Editing a nanobody against a TUDOR domain-containing protein

The starting design was a 120-residue nanobody, held mainly by its CDR2 loop against the strands and C-terminal tail of its target. That target was the hypervirulence associated protein TUDOR domain-containing protein from Burkholderiaceae, or possibly one domain of it. Every structure and outcome here came from computation, and nothing was measured.

The target: MYRSEYPMSQLLKPGDRVGWNTPQGVTQGKVVRVISAHTTVEGRTVDASPSGPHYEVQSEKSGKHAIHRGEALHRIKN

The starting nanobody: QVQLQESGGGLVQAGGSLRLSCAASGSIFSIIDTGWYRQAPGKQRELLASIWSDGFILYADSVKDRFTISRDNAKNTVYLQINSLKPEDTAVYYCNSDVDLGGGNYKDYWGQGTQVTVSS

Folding the sequences together gives this model.
Amino acid sequence: MYRSEYPMSQLLKPGDRVGWNTPQGVTQGKVVRVISAHTTVEGRTVDASPSGPHYEVQSEKSGKHAIHRGEALHRIKN
Amino acid sequence: QVQLQESGGGLVQAGGSLRLSCAASGSIFSIIDTGWYRQAPGKQRELLASIWSDGFILYADSVKDRFTISRDNAKNTVYLQINSLKPEDTAVYYCNSDVDLGGGNYKDYWGQGTQVTVSS
Repeated sequence: MYRSEYPMSQLLKPGDRVGWNTPQGVTQGKVVRVISAHTTVEGRTVDASPSGPHYEVQSEKSGKHAIHRGEALHRIKN
Repeated sequence: QVQLQESGGGLVQAGGSLRLSCAASGSIFSIIDTGWYRQAPGKQRELLASIWSDGFILYADSVKDRFTISRDNAKNTVYLQINSLKPEDTAVYYCNSDVDLGGGNYKDYWGQGTQVTVSS
């Protein structure tokens, strides 16, 4: 049985470049933080777990932060 | 084992077009994404476009108006249509795919490249 080491949609780390959809279109940026536990960020509940992490990302064009599930993020290779 | 093979390169006059193909073969459970890159002599490799199994598509700003990425899942082939070619597009073009080999064993693969040469 192989152990999963780097599933692309779920195990991102700070500094990884990612692309995602916004209402204004496709954007890209970097992972700032991994959220692996149920928590509250700016008054909003984030229902994350070690097996279902969420990621705080920062858009490189706007500088704004957002929180997304791993399946919404698309890792960009350098 | 998995192999990616690029094709469709060649010599073309400025203003022309080519369709590049990246065909995947071997023992593959699923393909997560495929990206097209290029590298000119003395320059760093740059991402041009990528397409993901969920339908997400990303283009580099430098090419978004001229290049189109697409996929034929029945043939395990990803295409890059490259239009309005300029001499500065001259490079070796590579594809890269992140592949699930089964059981959560993920690896990325590169093709050997196909040369595109654009004459003025």

We number each chain sequentially, without an antibody numbering scheme. In CDR2, the binder's W52 rested on the target's H74 and R75, and D54 hydrogen-bonded to H74. Binder F56 lay across target G19, W20, N21, V26 and H74, with L58 against target I76. Binder N96, in CDR3, hydrogen-bonded to target K77, and framework D61 formed a salt bridge with target K61. Each round edited the best nanobody so far, which we'll call the reference.

The first round combined D54H, L58M and D108Q, and predicted affinity was sharply reduced. Binder D54 had held target H74, L58 had covered target I76, and D108 had just brushed target K77. The variant had no reliable pose, so its new contacts were unknown. Removing two acids near a basic tail was one plausible cause.

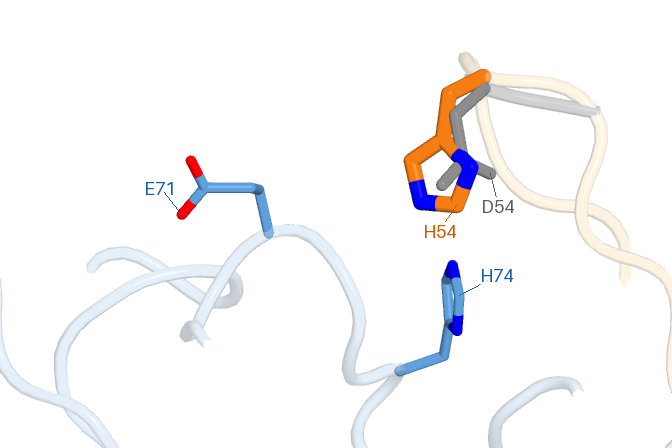
D54H near target E71 and H74, with the variant laid onto the earlier pose; close-ups show old side chains gray, new ones orange and target residues blue. Only one of the repeated predictions is pictured each time, with dashes for its possible hydrogen bonds; the text follows the consensus of the predictions, so the two can differ.

When D33K and F56V were made in round two, modelled affinity fell steeply. Binder D33, in CDR1, had sat at the edge of target R75 and K77, where lysine might be repelled. Valine also offered much less surface than F56 for the patch around target W20. With no dependable pose, both explanations remained guesses.

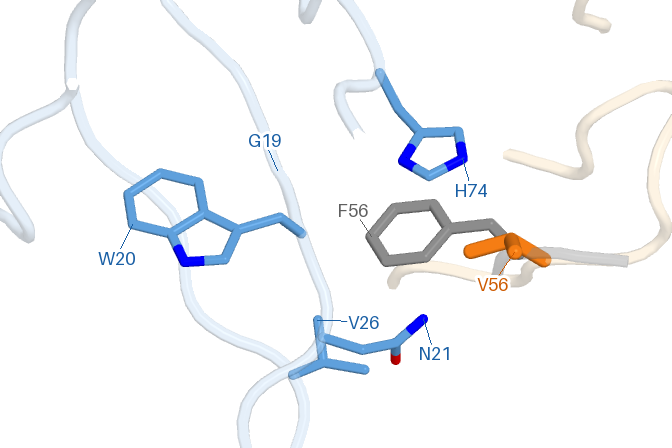
F56V on the earlier pose, with target G19, W20, N21, V26 and H74.

For round three's D54T and D98Y variant, we'd expect binding far weaker than the reference's. The model could not place it with confidence. The edits removed the carboxylate bonded to target H74 and another, in CDR3, that had grazed target K77.

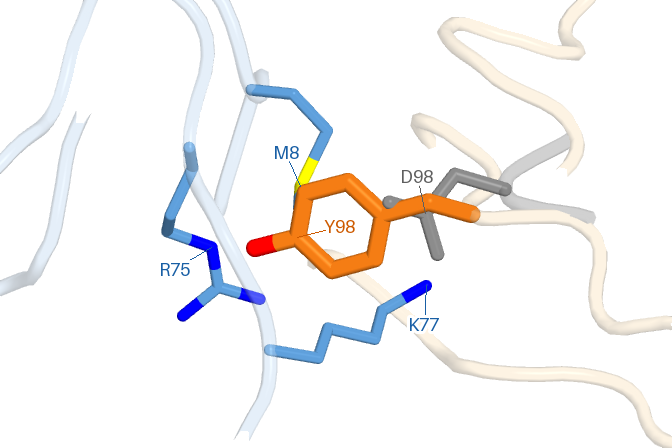
D98Y on the earlier pose, beside target M8, R75 and K77.

From what the model said, round four's W52F and D98E likely enhanced binding. The smaller ring at binder position 52 kept target H74 and traded R75 for Y6. Glutamate, one carbon longer than aspartate, formed a salt bridge with target R75, and binder D108 gained one with target K77. These pairings may have outweighed a new like-charge approach of binder K64 to target K61. Both edits entered the reference, and their shares of the gain could not be separated.

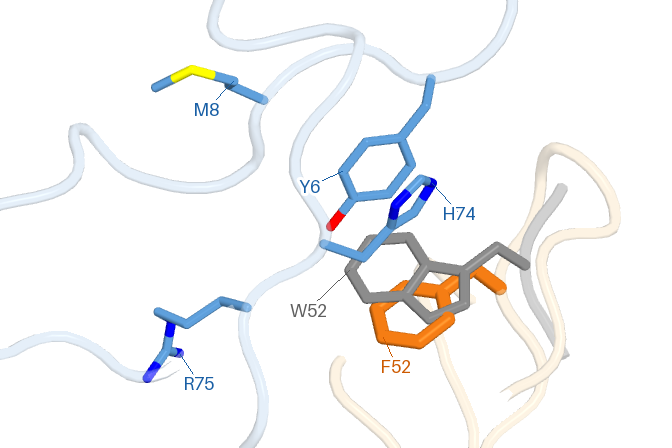
W52F among target Y6, M8, H74 and R75.

After F52M and F56T in round five, predicted affinity was reduced. Methionine kept target H74 but lost Y6, while threonine left the broad patch under F56 and only skimmed target E71 and H74. The nanobody shifted, bringing its L47 to target I76 and its S50 to H74, but losing the D54 hydrogen bond and the L58 packing. The new contacts apparently could not replace what the two rings had supported.

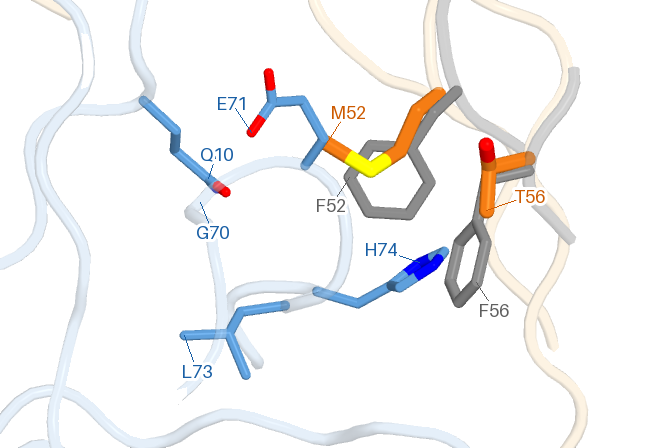
F52M and F56T near target Q10, G70, E71, L73 and H74, with the old binder laid onto the new pose.

With I32V and E98Y in round six, computed affinity dropped a long way, and no trustworthy pose emerged. Valine shortened a CDR1 side chain that had leaned on target Y6. Tyrosine could not reproduce the salt bridge from binder E98 to target R75, perhaps the greater loss.

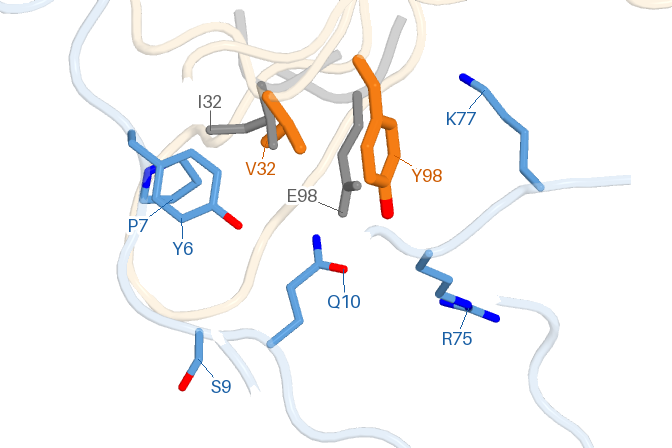
E98Y and I32V, with target Y6, P7, S9, Q10, R75 and K77.

Round seven brought D54P, F56W and Y106K, and we'd expect much weaker binding than the reference's. The complex was too uncertain to read. Proline removed the hydrogen-bonding side chain at target H74 and could have distorted CDR2, while tryptophan may have crowded the patch around target W20. Binder Y106 had had no consistent contact to lose.

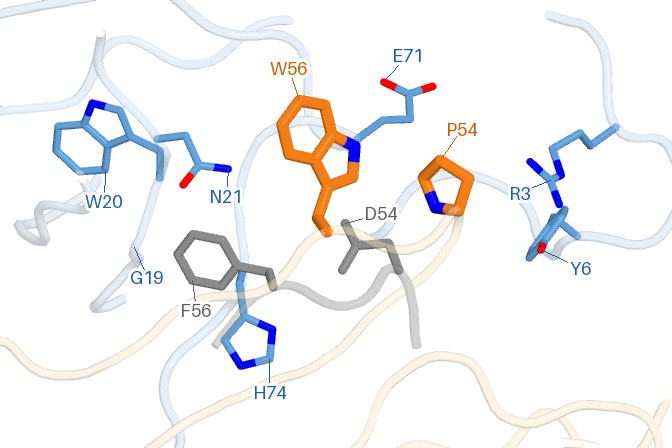
F56W and D54P, with target R3, Y6, G19, W20, N21, E71 and H74.

The model suggested that F52W and D54T, in round eight, greatly diminished binding. Tryptophan kept target H74 but lost Y6. Threonine made no lasting contact, where D54 had touched both residues and bonded to H74. Binder N96 also lost its hydrogen bond to target K77, though it still packed there. New contacts from binder L47 to target I76 and binder D108 to target R75 evidently did not compensate.

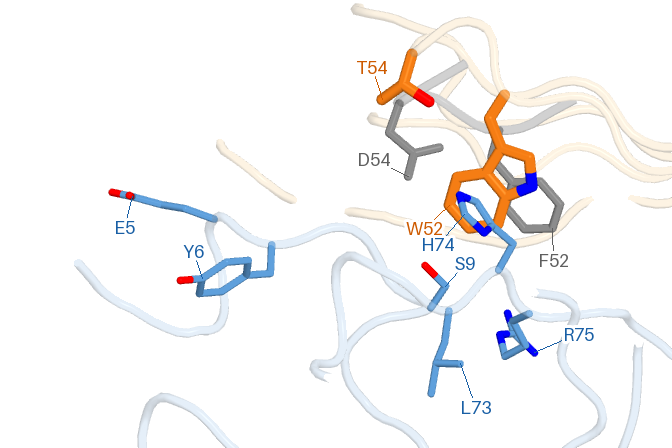
F52W and D54T, with target E5, Y6, S9, L73, H74 and R75.

Following I32T, F56Y and Y106F in round nine, predicted affinity was greatly reduced, with no credible pose. Threonine put a polar group where binder I32 had met target Y6, and tyrosine added a hydroxyl to the ring lying near target W20. Either might have spoiled a close fit. Binder position 106 had been making no steady contact.

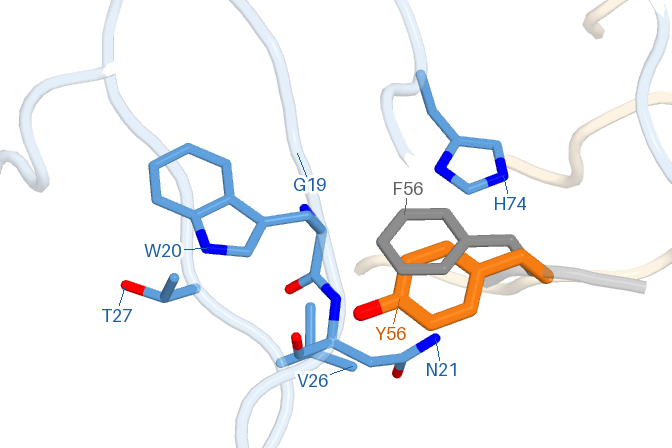
F56Y on the earlier pose, with target G19, W20, N21, V26, T27 and H74.

When round ten introduced L58Y, E98V and Y106H, modelled affinity fell heavily. Binder L58 had packed on target I76, and E98 had paired with target R75, which valine could not do. The variant's placement was unreliable, so we learned little about tyrosine at 58 or histidine at 106 individually.

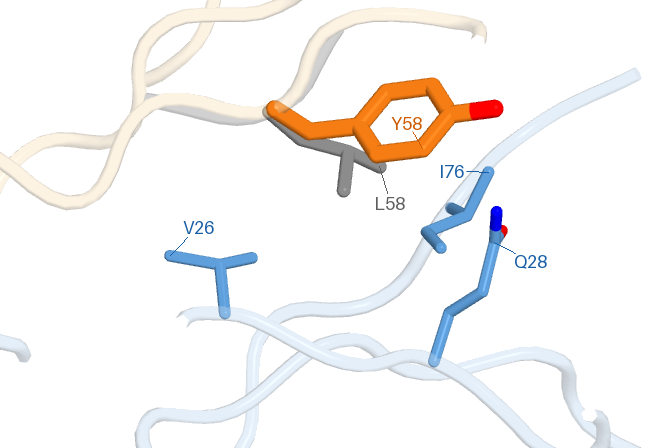
L58Y on the earlier pose, near target V26, Q28 and I76.

For round eleven's L58W, G104R and Y106F, we'd expect binding stronger than the reference's. Tryptophan kept the packing on target I76 and added a hydrogen bond to Q28, something leucine's side chain cannot make. Binder positions 104 and 106 had not been steadily engaged. Now R104 lay along target M8 and L11 and hydrogen-bonded to the backbone of S9 and S51, while F106 met target Q10. The pose shifted, and binder K64 no longer crowded target K61. All three edits were carried forward, sharing the credit for what looked like a broader interface.

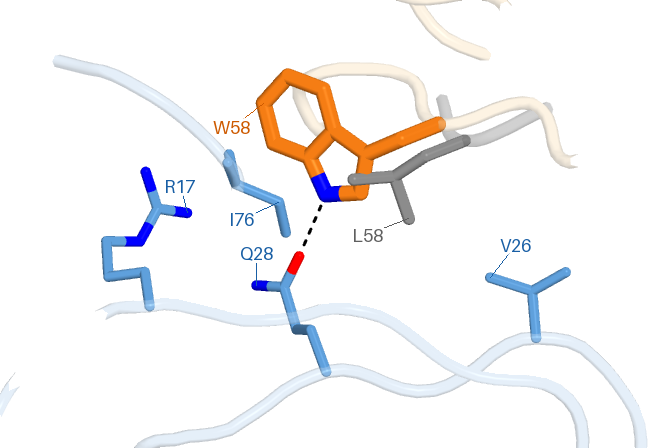
L58W with target R17, V26, Q28 and I76.

Round twelve restored two original residues, with F52W and F106Y, and by the model's account this greatly weakened binding. The binder's phenylalanines had rested on target H74 and Q10, and the variant had no convincing pose. Both restored residues had been tolerated at the start, so the shifted interface may have left less room for an indole or a hydroxyl.

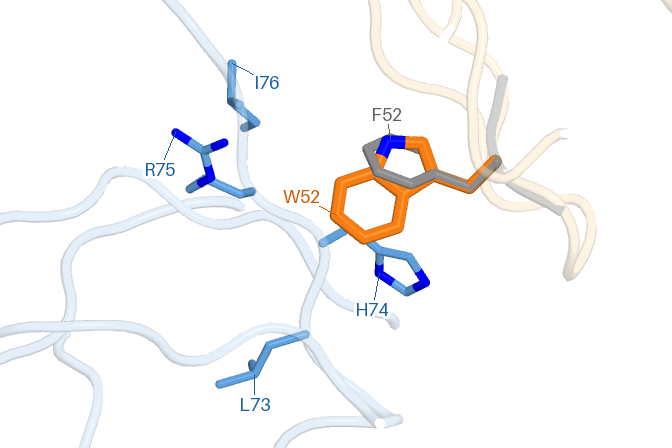
F52W on the earlier pose, beside target L73, H74, R75 and I76.

After S30G and I57L in round thirteen, predicted affinity was essentially unchanged. Binder position 30 went from no regular contact to a glancing one with target M1, and position 57 grazed target V26 either way. The pose moved, bringing binder I31 onto target Y2, while R104 lost target M8, L11 and S51. The changes may have offset each other, and neither edit was kept.

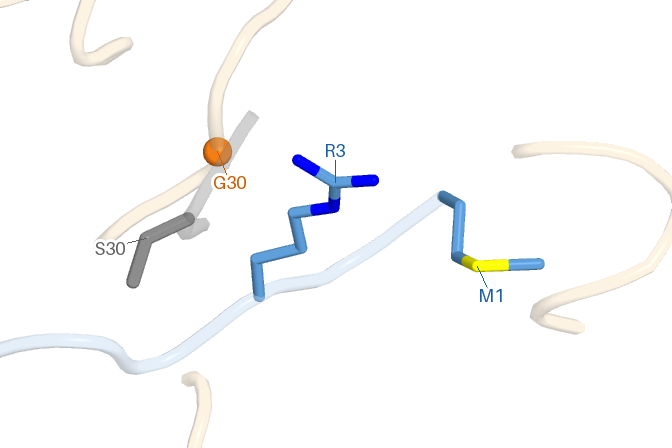
S30G near target M1 and R3.

With D54S and G103V in round fourteen, computed affinity plunged, and the model found no dependable arrangement. Serine was shorter than the aspartate that had bonded to target H74, and lacked its charge. Binder G103 had only brushed target M8, but a branched residue there might have restricted the loop carrying R104.

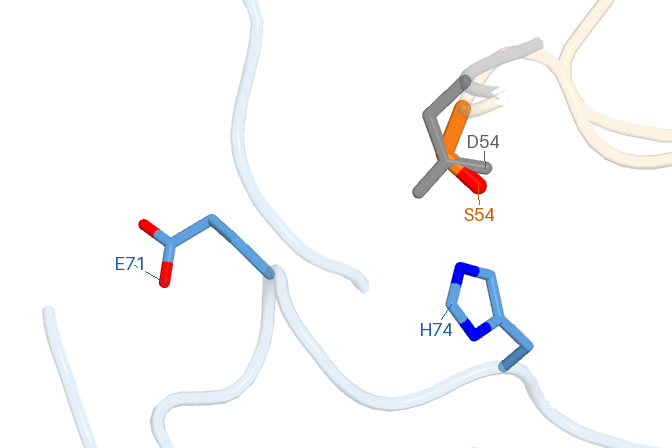
D54S on the earlier pose, near target E71 and H74.

For D33A and R104D, in round fifteen, we'd expect binding far below the reference's. By then binder D33 formed a salt bridge with target K77, which alanine could not keep. Aspartate had neither arginine's reach along target M8 and L11 nor its hydrogen-bond donors for the backbone. No reliable pose was available to check either idea.

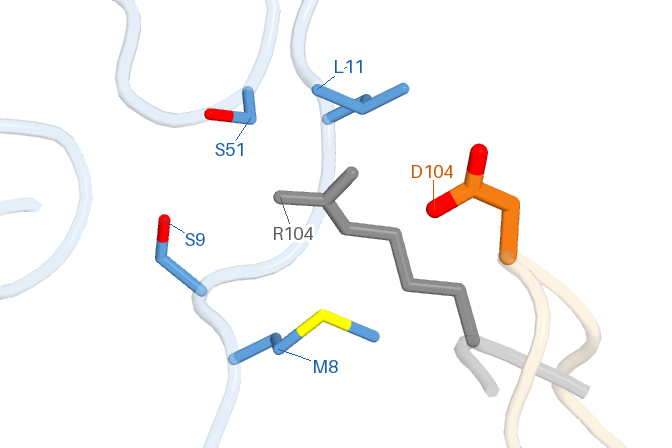
R104D on the earlier pose, with target M8, S9, L11 and S51.

According to the model, round sixteen's S30G and D33E likely enhanced binding. Binder position 30 had no stable contact before or after. E33 gave up the salt bridge to target K77 and only skirted R75 and K77, while binder E98 gained packing on K77. These contacts did not clearly explain the gain. S30G had appeared in a neutral pair earlier, which pointed toward D33E without isolating it. Both edits joined the reference.

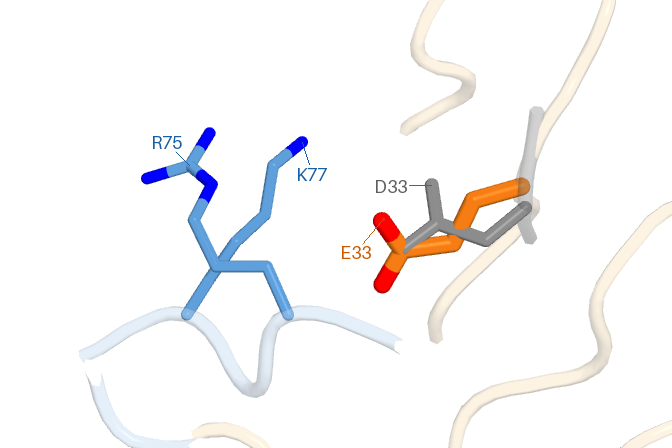
D33E beside target R75 and K77.

After F29L and E98I in round seventeen, predicted affinity was sharply reduced. Leucine lost the contact that binder F29 had made with target R3. Isoleucine still packed on target K77, but gave up glutamate's salt bridges to R75 and K77 and its hydrogen bond to Q10. The bonds from binder N96 to target K77 and binder R104 to target S9 went too. Packing alone seemed a poor substitute for this polar network.

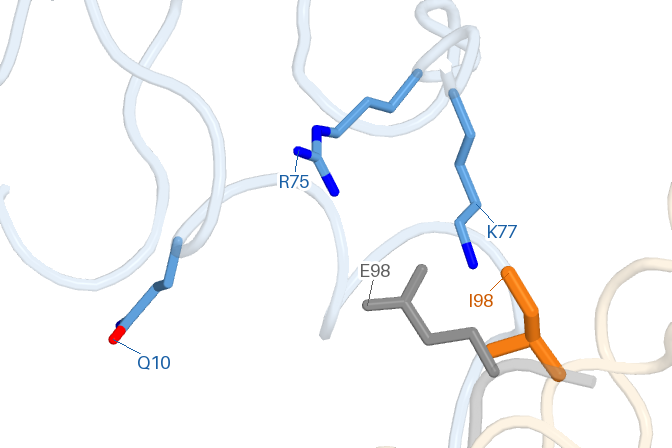
E98I with target Q10, R75 and K77.

When D100K, R104K and F106I were made in round eighteen, modelled affinity dropped steeply. Binder position 100 went from grazing target M8 to packing on Y6, and I106 still met target Q10. But K104 kept none of arginine's contacts, and binder E98 lost its bond to target Q10 and its packing on K77. This suggested that position 104 depended on arginine's flat, hydrogen-bonding guanidinium group as well as its charge.

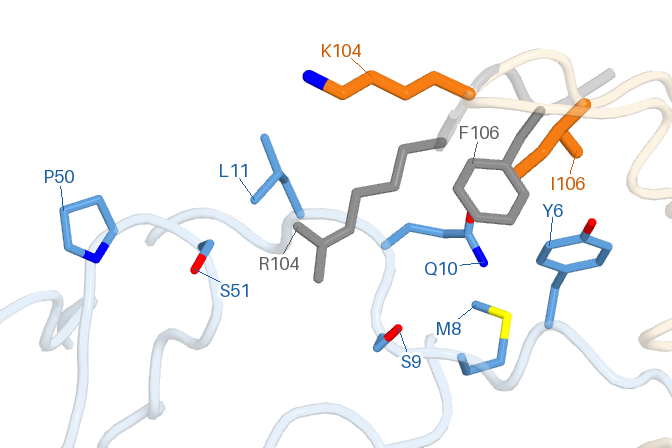
R104K and F106I, with target Y6, M8, S9, Q10, L11, P50 and S51.

For round nineteen's F29P, F56E and R104V, we'd expect binding much weaker than the reference's. The edits removed the binder's ring at target R3, put a charge on the patch around target W20, and took away the side-chain donors for the backbone of target S9 and S51. The pose was too uncertain to rank those losses.

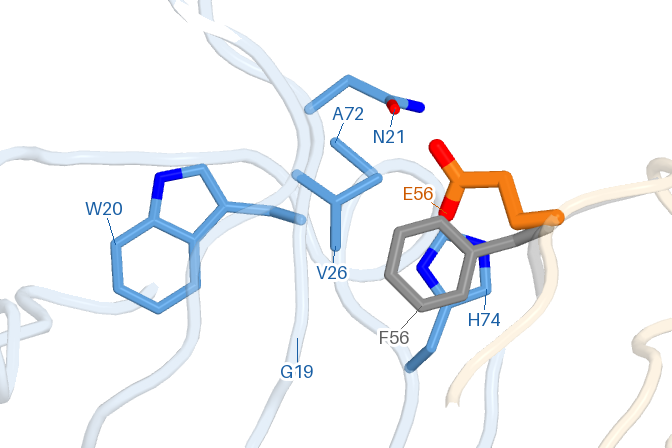
F56E on the earlier pose, with target G19, W20, N21, V26, A72 and H74.

The best design overall was therefore the one from round sixteen, carrying S30G, D33E, W52F, L58W, D98E, G104R and Y106F. It was predicted to bind far better than the start, with a confidently modelled interface.

Its sequence: QVQLQESGGGLVQAGGSLRLSCAASGSIFGIIETGWYRQAPGKQRELLASIFSDGFIWYADSVKDRFTISRDNAKNTVYLQINSLKPEDTAVYYCNSEVDLGGRNFKDYWGQGTQVTVSS

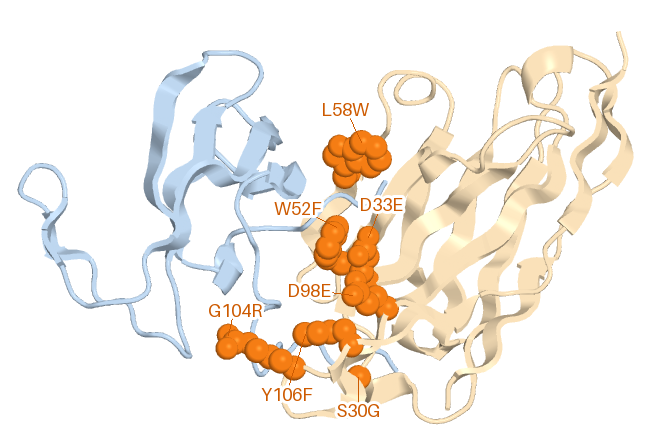
The final complex, target pale blue and binder pale orange, with side chains that differ from the start as orange spheres.

So what did this target want? Edits always came in groups, so each preference is an inference. In the binder's CDR2, the predictions favored phenylalanine at 52 and aspartate at 54 around target H74, and phenylalanine at 56 across target G19, W20, N21 and V26. At 58 they favored tryptophan, which could both cover target I76 and bond to Q28.

Facing target R75 and K77, the predictions favored acids on the binder, especially glutamate at 98, supported by E33, D108 and the hydrogen bond from N96. Toward the target's N-terminal stretch, they favored arginine at binder position 104, reaching M8, L11 and the backbone of S9 and S51, and phenylalanines at 106 and 29 against target Q10 and R3.

The changes to avoid, as far as the predictions went, were replacing binder D54 or F56, removing the acid at 33 or 98, and swapping out R104, even for lysine. Every variant that included one of these was predicted to bind less well than its reference.